# Side-chain replacements in an antibody against a putative gamma-glutamylcyclotransferase

The target was a putative gamma-glutamylcyclotransferase from Eubacteriales.

Target sequence: MIKIFVYGTLMRGGCYHKQFLAGHKFLGKGVISDYALYDLGSYPGIVPEEGEQVKGEVYGIDWRTMHKIDDLEDKGSLYSRKRVKVMLEDGKFTRAYIYVWNGPVSPENKVDFDRQPWREKDS

Starting antibody Fv: VH: QVQLQESGPGLVAPSQSLSITCTVSGFSLSSSEVNWVRQPPGKGLEWLGMIYDERFLYYNSALKSRLSISKDNSKSQVFLKMNSLHTDDTARYYCARSDKLRFDYWGQGTTLTVSS VL: DIVLTQSPASLSASVGETVTITCRASGNIKNRVAWYQQKQGKSPQLLVYSAKKLADGVPSRFSGSGSGTQYSLKINSLQPEDFGSYYCQHAVSLPLTFGGGTKLEIK

Predicted structure:
Amino acid sequence: MIKIFVYGTLMRGGCYHKQFLAGHKFLGKGVISDYALYDLGSYPGIVPEEGEQVKGEVYGIDWRTMHKIDDLEDKGSLYSRKRVKVMLEDGKFTRAYIYVWNGPVSPENKVDFDRQPWREKDS
Amino acid sequence: QVQLQESGPGLVAPSQSLSITCTVSGFSLSSSEVNWVRQPPGKGLEWLGMIYDERFLYYNSALKSRLSISKDNSKSQVFLKMNSLHTDDTARYYCARSDKLRFDYWGQGTTLTVSS
Amino acid sequence: DIVLTQSPASLSASVGETVTITCRASGNIKNRVAWYQQKQGKSPQLLVYSAKKLADGVPSRFSGSGSGTQYSLKINSLQPEDFGSYYCQHAVSLPLTFGGGTKLEIK
Repeated sequence: MIKIFVYGTLMRGGCYHKQFLAGHKFLGKGVISDYALYDLGSYPGIVPEEGEQVKGEVYGIDWRTMHKIDDLEDKGSLYSRKRVKVMLEDGKFTRAYIYVWNGPVSPENKVDFDRQPWREKDS
Repeated sequence: QVQLQESGPGLVAPSQSLSITCTVSGFSLSSSEVNWVRQPPGKGLEWLGMIYDERFLYYNSALKSRLSISKDNSKSQVFLKMNSLHTDDTARYYCARSDKLRFDYWGQGTTLTVSS
Repeated sequence: DIVLTQSPASLSASVGETVTITCRASGNIKNRVAWYQQKQGKSPQLLVYSAKKLADGVPSRFSGSGSGTQYSLKINSLQPEDFGSYYCQHAVSLPLTFGGGTKLEIK
């Protein structure tokens, strides 16, 4: 079982959740440290930033699903896949894969922790 | 089908202002990135700026003081304004849609000549 | 600002030859690289994105490669419709910048 931490369009209620994560085990809500969340318009991204935190959801998936998500995230260009420690709501730690944004961010679009999780805007 | 089409004044005197309109069809402007790129005659491409909405509006810093990009979602139009024109601003001006800053559809471009 | 240096600036080749165009970046651009073809009097068209992925409808004789600061566009078995100018572009930071271009002429 592979663990993934999601913070954007793959979360419950997001536009890609049903396609990629429906039917996979929800392992809990969690927080990662030393990353900042940025709103990029129709999608979000996280970048390394000491002292910042990101809220998200952890799912157990298989390698076939991981490969499909790698394609969605254009792994190795748009996003880099990394493995990090996640603190779950029950205080337990786990390790999960995340997708880290490789593009530009603007400081004015940082989503502070108290305004997370990120949610899609209606179009 | 995704289409972008620029319209502009063609010829403008130095020190005047430019206004170019990009009319789009085949996609939702309210949920899309639209960029402006120019190309002087016989030269390469220069990115001018990008608008997604008022919060996600970026300018090339070299030109920022003279540029204004805006849009009207109800008219499916994106606008480029540039003040204090010089002859160096003579170029073909393109609008282009991007998908995560990759320019997947371009307009045909409109030529601006800045001449006395 | 990240500067993209393309080489060669111009290139003459015959139909059927294989050519390679390079794009060197002044900093790591993390495969956030696209390649565009511009035929004379026309707008640019996307050929390659994410360094090596072909855009829809692009013939398989085109391929992209590279990593870090060095990237290449290769055209196998050059066809008459391939002449024109080629530009690389990065999207790792603002401003977005293009390479200076490579003009490909048929001998």

All structures and binding effects described here were predicted by computer rather than measured.

## CDR-H3, CDR-L1 and neighboring loops

The first mutant combined S to N at position H:30, K to R at H:100 and R to M at L:32. (H: and L: mark the antibody's heavy and light chains, each numbered sequentially; unprefixed residues are the target's.) H:S30 had grazed S123, H:K100 had rested against Y43 and L78, and L:R32 against S77, L78 and N102. The modelled interaction got stronger, and this mutant became the incumbent, the best design so far.

H:R100 kept the lysine's contacts and added a hydrogen bond to the L72 backbone. L:M32 extended its packing to G103, while H:N30 only brushed K121. Arginine's longer reach and methionine's uncharged, flexible chain may both have helped, but neither was tested alone.

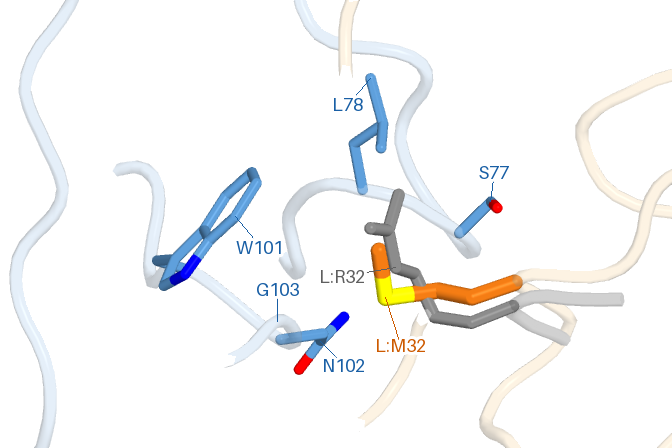
R to M at L:32 near S77, L78, N102 and G103, with the old side chain gray, the new one orange and target residues blue. Each close-up shows one of several predicted models, with close polar atoms joined by dashes; the text follows the consensus of the predictions, so the two can differ.

Next came R to M at H:100, N to Y at L:31 and S to D at L:93. H:R100 had bonded to L72, L:N31 had hydrogen-bonded to G76 and S77, and L:S93 had skimmed P104. The mutant underperformed badly in silico. It could not be placed reliably on the target, so its contacts were unknown. Methionine cannot reproduce arginine's hydrogen bond, and tyrosine may have been too bulky for the asparagine's site.

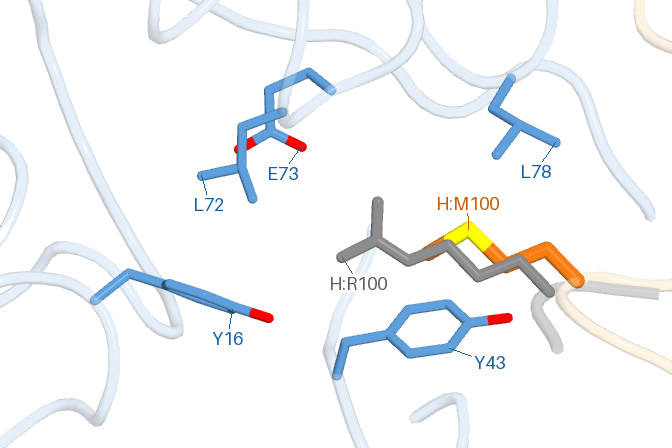
R to M at H:100, with Y43, L72, E73 and L78.

Y to N at H:52 was paired with K to L at L:30. The tyrosine had lain against G41, and the lysine against N102. Together the replacements were predicted to diminish binding sharply, and no trustworthy pose emerged. Losing a flat ring over the exposed glycine backbone was one possible cause.

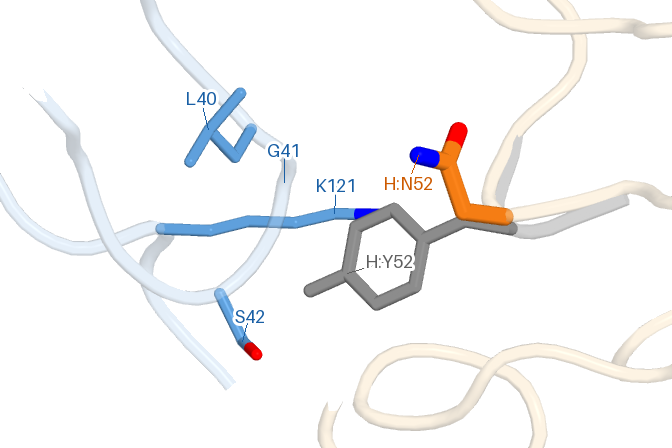
Y to N at H:52, overlaid on the earlier design's pose beside L40, G41, S42 and K121.

## CDR-L3 and the heavy-chain loops

A single replacement, A to F at L:91, enlarged a residue that had lightly touched G103 and P104. The modelled interaction got weaker. The ring made no closer contact, and the pose shifted. H:R100 traded L72 and L78 for L40, and H:L101 left P104. In this background, the extra bulk apparently displaced useful contacts.

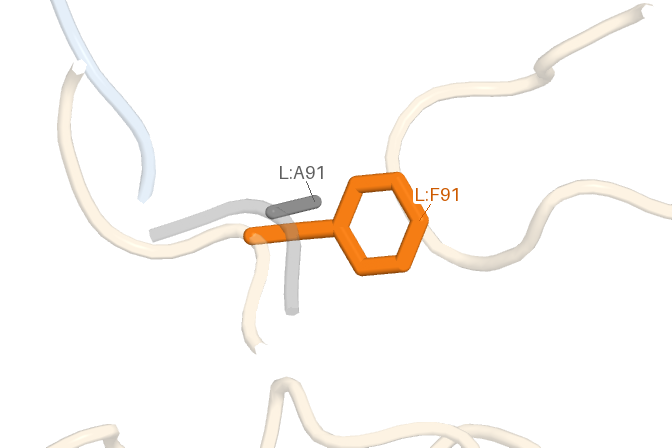
A to F at L:91, with no target residue close enough to be drawn.

Another mutant carried F to G at H:56 and A to N at L:91. H:F56 had covered D39, L40, G41 and N109, whereas L:A91 had only skirted G103 and P104. This pair underperformed the incumbent in silico. The glycine retained just a faint touch on N109, and the asparagine gained no firm contact. Removing the broad aromatic surface was the likelier cost.

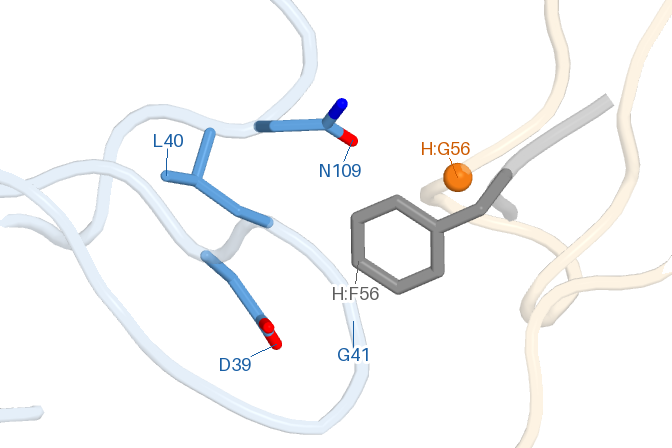
F to G at H:56, with D39, L40, G41 and N109.

L to G at H:101 removed a CDR-H3 side chain that had leaned on P104. The replacement was predicted to diminish binding. Glycine made no lasting contact, and L:L94 also came away from P104. The proline's nonpolar ring seemed to need a hydrophobic partner, and glycine may also have loosened the loop.

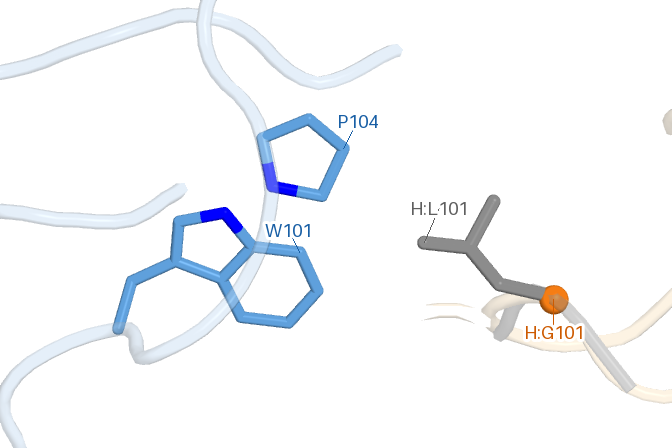
L to G at H:101, with W101 and P104.

## Around target D74

Y to F at H:58 was tried with S to Y at L:50. H:Y58 had contacted S106 and hydrogen-bonded to N109, while L:S50 had hydrogen-bonded to D74 and S77. The modelled interaction got much weaker, with no dependable pose to inspect. Phenylalanine lacks the tyrosine's hydroxyl, and a large ring may not have fitted where serine had sat. Either could have been responsible.

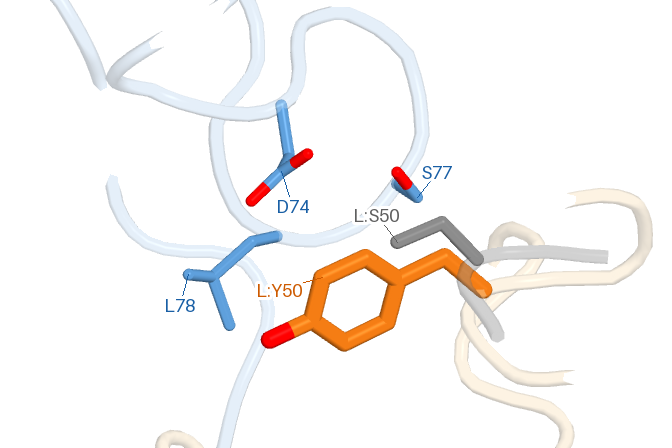
S to Y at L:50, with D74, S77 and L78.

Y to K at L:49 altered a framework residue that had been in marginal contact with D74. This mutant outperformed the incumbent in silico and took its place. The lysine itself made no persistent target contact. However, L:S50 now packed against D74, and L:K53 gained a salt bridge and a hydrogen bond with D71. The benefit was probably indirect, from added positive charge near an acidic patch or from room for the neighbors to settle.

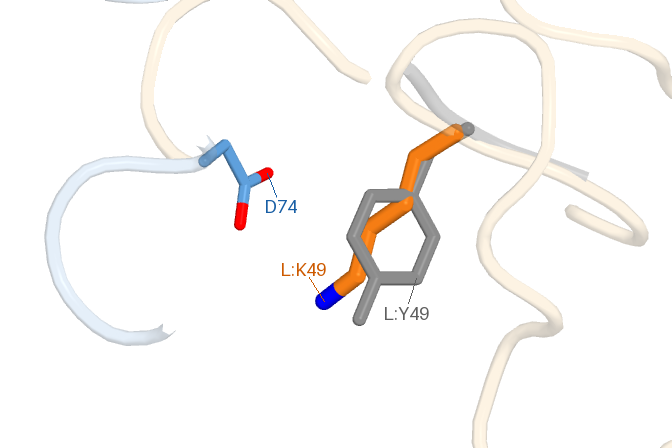
Y to K at L:49, with D74.

## CDR-H2 and target K121

Y to K at H:52 was combined with A to F at L:91. In the new incumbent, H:Y52 had spanned G41, S42 and K121, and L:A91 had still only brushed G103 and P104. Binding was predicted to diminish. H:K52 hydrogen-bonded to the L40 backbone but gave up the ring's packing, while L:F91 reached L78. The lost aromatic surface, perhaps together with a positive charge near K121, may have outweighed those gains.

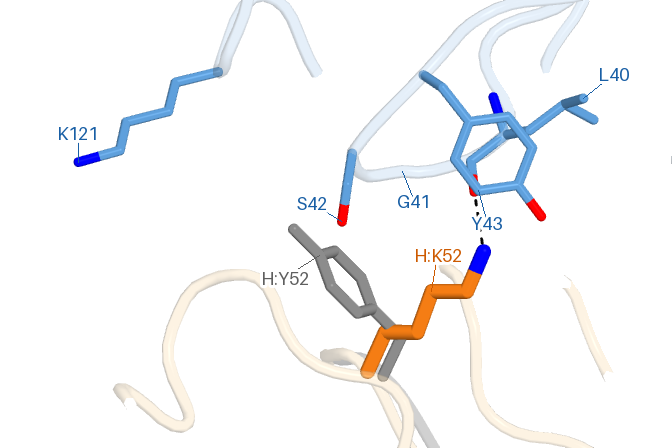
Y to K at H:52, with L40, G41, S42 and K121.

On its own, D to G at H:53 removed an aspartate that had formed a salt bridge with K121. The modelled interaction became far weaker. Glycine held no stable contact, and more distant bonds, from H:Y58 to S106 and from L:K53 to the D71 backbone, disappeared too. The charge pair probably helped to hold the whole antibody in position.

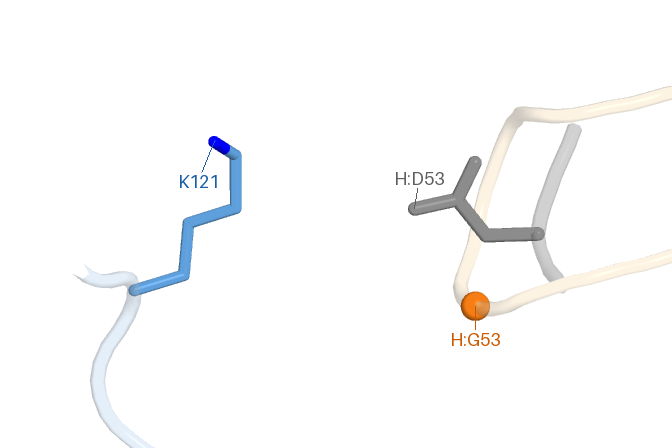
D to G at H:53, with K121.

The following mutant joined D to Q at H:53 with K to Y at L:30, replacing the partners of K121 and N102, respectively. It underperformed in silico by a wide margin. L:Y30 still lay against N102. H:Q53 turned to G41 and hydrogen-bonded to S42, while H:Y52 lost its packing on both. Taken with the glycine result, this suggested that H:53 needed its negative charge, although the light-chain replacement could have contributed.

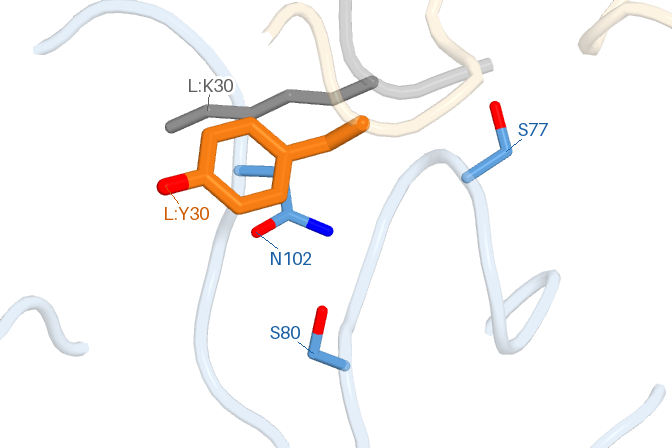
K to Y at L:30, with S77, S80 and N102.

## CDR-L3 and its surroundings

D to V at H:104 was then paired with A to F at L:91. The aspartate had made no sustained target contact, and the alanine had grazed G103 and P104. The combination was predicted to boost binding and became the incumbent.

L:F91 packed against L78, and H:E33 gained hydrogen bonds to the side chain and backbone of S42, though L:K30 left N102. H:V104 did not engage the target. Phenylalanine at L:91 had appeared in two weaker mutants, so its value evidently depended on context. The valine may have helped by reshaping CDR-H3 or by removing a negative charge from an antibody facing an acidic patch, but it was never tested alone.

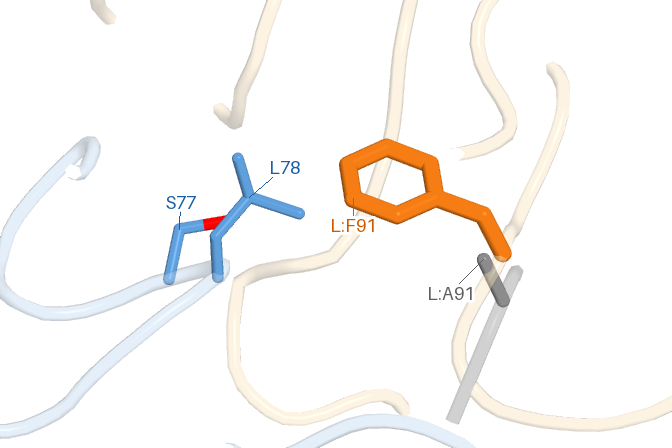
A to F at L:91, with S77 and L78.

Three light-chain replacements followed: K to Y at L:49, V to Y at L:92 and L to Y at L:94. The old residues had made only glancing contacts, L:K49 with D74, L:V92 with N102, G103 and P104, and L:L94 with P104. The modelled interaction weakened. L:Y49 packed on D74 and L:Y92 on P104, while L:Y94 found no steady partner. H:L101 lost P104, and the bonds from H:R100 to L72 and from H:E33 to the S42 backbone vanished. The added rings may have pushed the heavy chain out of place.

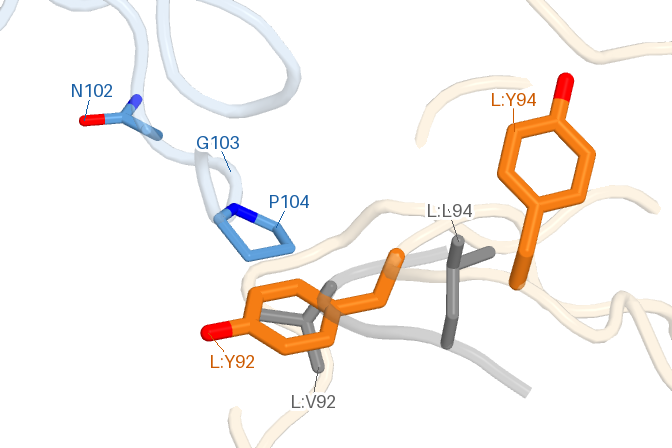
V to Y at L:92 and L to Y at L:94, with N102, G103 and P104.

A related mutant took K to Y at L:49, K to H at L:52 and V to Y at L:92. L:K52 had held no regular contact, and the other two had just skimmed D74 and the N102 to P104 loop. It underperformed in silico. None of the new side chains engaged firmly, and H:E33 lost its bonds to S42. Reduced positive charge may also have mattered.

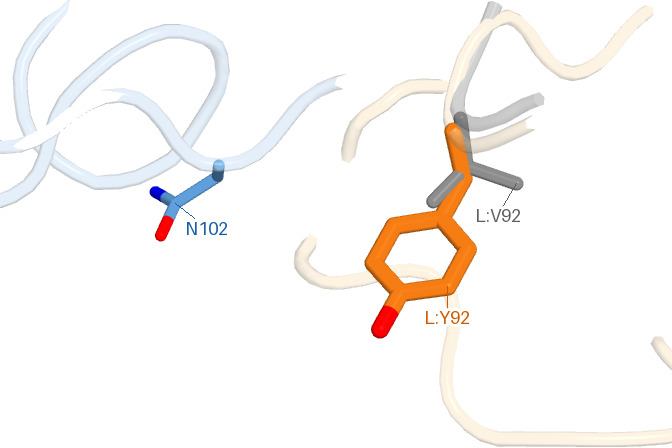
V to Y at L:92, with N102.

K to Y at L:49 and V to Y at L:92 were also tried as a pair, at the same loosely touching sites. They were predicted to diminish binding. L:Y49 lay against D74, L:Y92 stayed peripheral, and H:E33 again let go of S42. The replacements at L:52 and L:94 were therefore not needed for a loss.

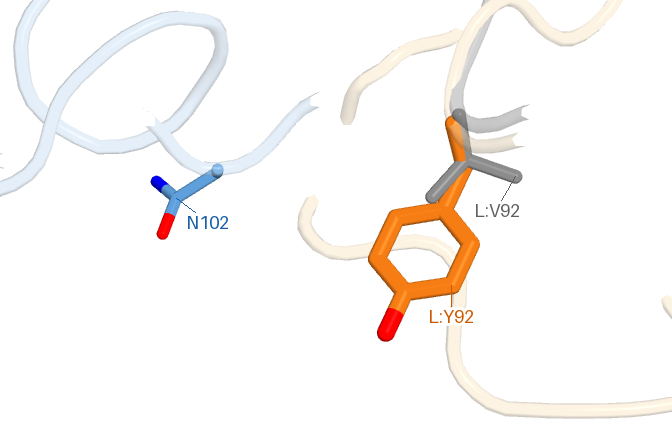
V to Y at L:92, shown beside N102.

F to L at H:103 accompanied V to Y at L:92. The phenylalanine had made no consistent target contact, and the valine had brushed the N102 to P104 loop. The modelled interaction got weaker. Neither new residue gained contacts, while H:L101 lost P104, H:R102 lost L78 and H:E33 lost the S42 backbone. Every mutant with L:Y92 had weakened the link to S42, which cast suspicion on the tyrosine, although it was never isolated.

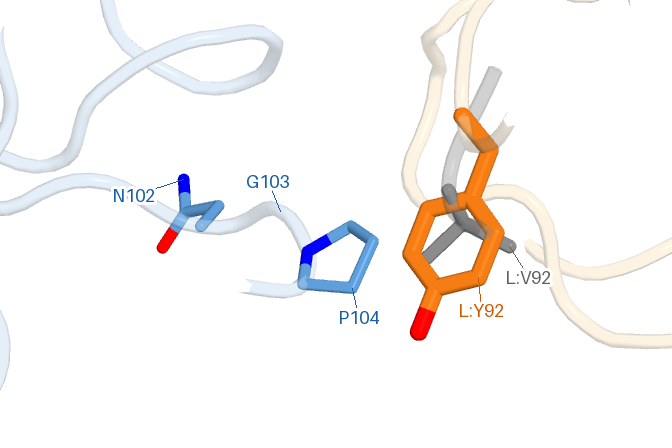
V to Y at L:92, with N102, G103 and P104.

## The resulting interface

The best design carried H:N30, H:R100, H:V104, L:M32, L:K49 and L:F91. It far outperformed the starting antibody in silico, with a confidently predicted interface.

Final antibody Fv: VH: QVQLQESGPGLVAPSQSLSITCTVSGFSLNSSEVNWVRQPPGKGLEWLGMIYDERFLYYNSALKSRLSISKDNSKSQVFLKMNSLHTDDTARYYCARSDRLRFVYWGQGTTLTVSS VL: DIVLTQSPASLSASVGETVTITCRASGNIKNMVAWYQQKQGKSPQLLVKSAKKLADGVPSRFSGSGSGTQYSLKINSLQPEDFGSYYCQHFVSLPLTFGGGTKLEIK

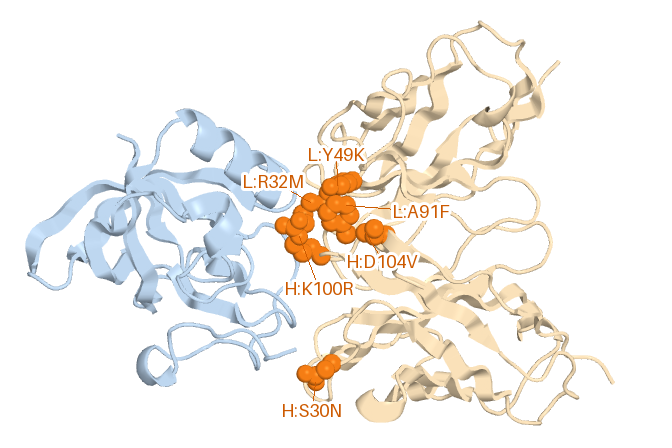
The whole final complex, with the target pale blue, the antibody pale orange and side chains that differ from the start as orange spheres.

The predictions favored complementary charges. The clearest case was aspartate at H:53 opposite K121. Basic residues met the target's acids, with H:R55 at D39, H:R100 at E73, H:R102 at D74 and L:K53 at D71 and D74, supported by lysine at L:49.

They also favored aromatic rings at H:52 and H:56 over the G41 loop, leucine at H:101 against W101 and P104, and methionine at L:32 beside L78. Phenylalanine at L:91 was favored only in the mutant that also carried H:V104. Compact polar residues at L:31 and L:50 supplied hydrogen bonds along D74 to S77, as H:E33 did at S42.

The models argued against removing the H:53 charge, trimming packed side chains to glycine and, less certainly, placing tyrosine at L:31, L:49, L:50 or L:92. A new contact was a poor bargain when it came with the loss of established ones elsewhere.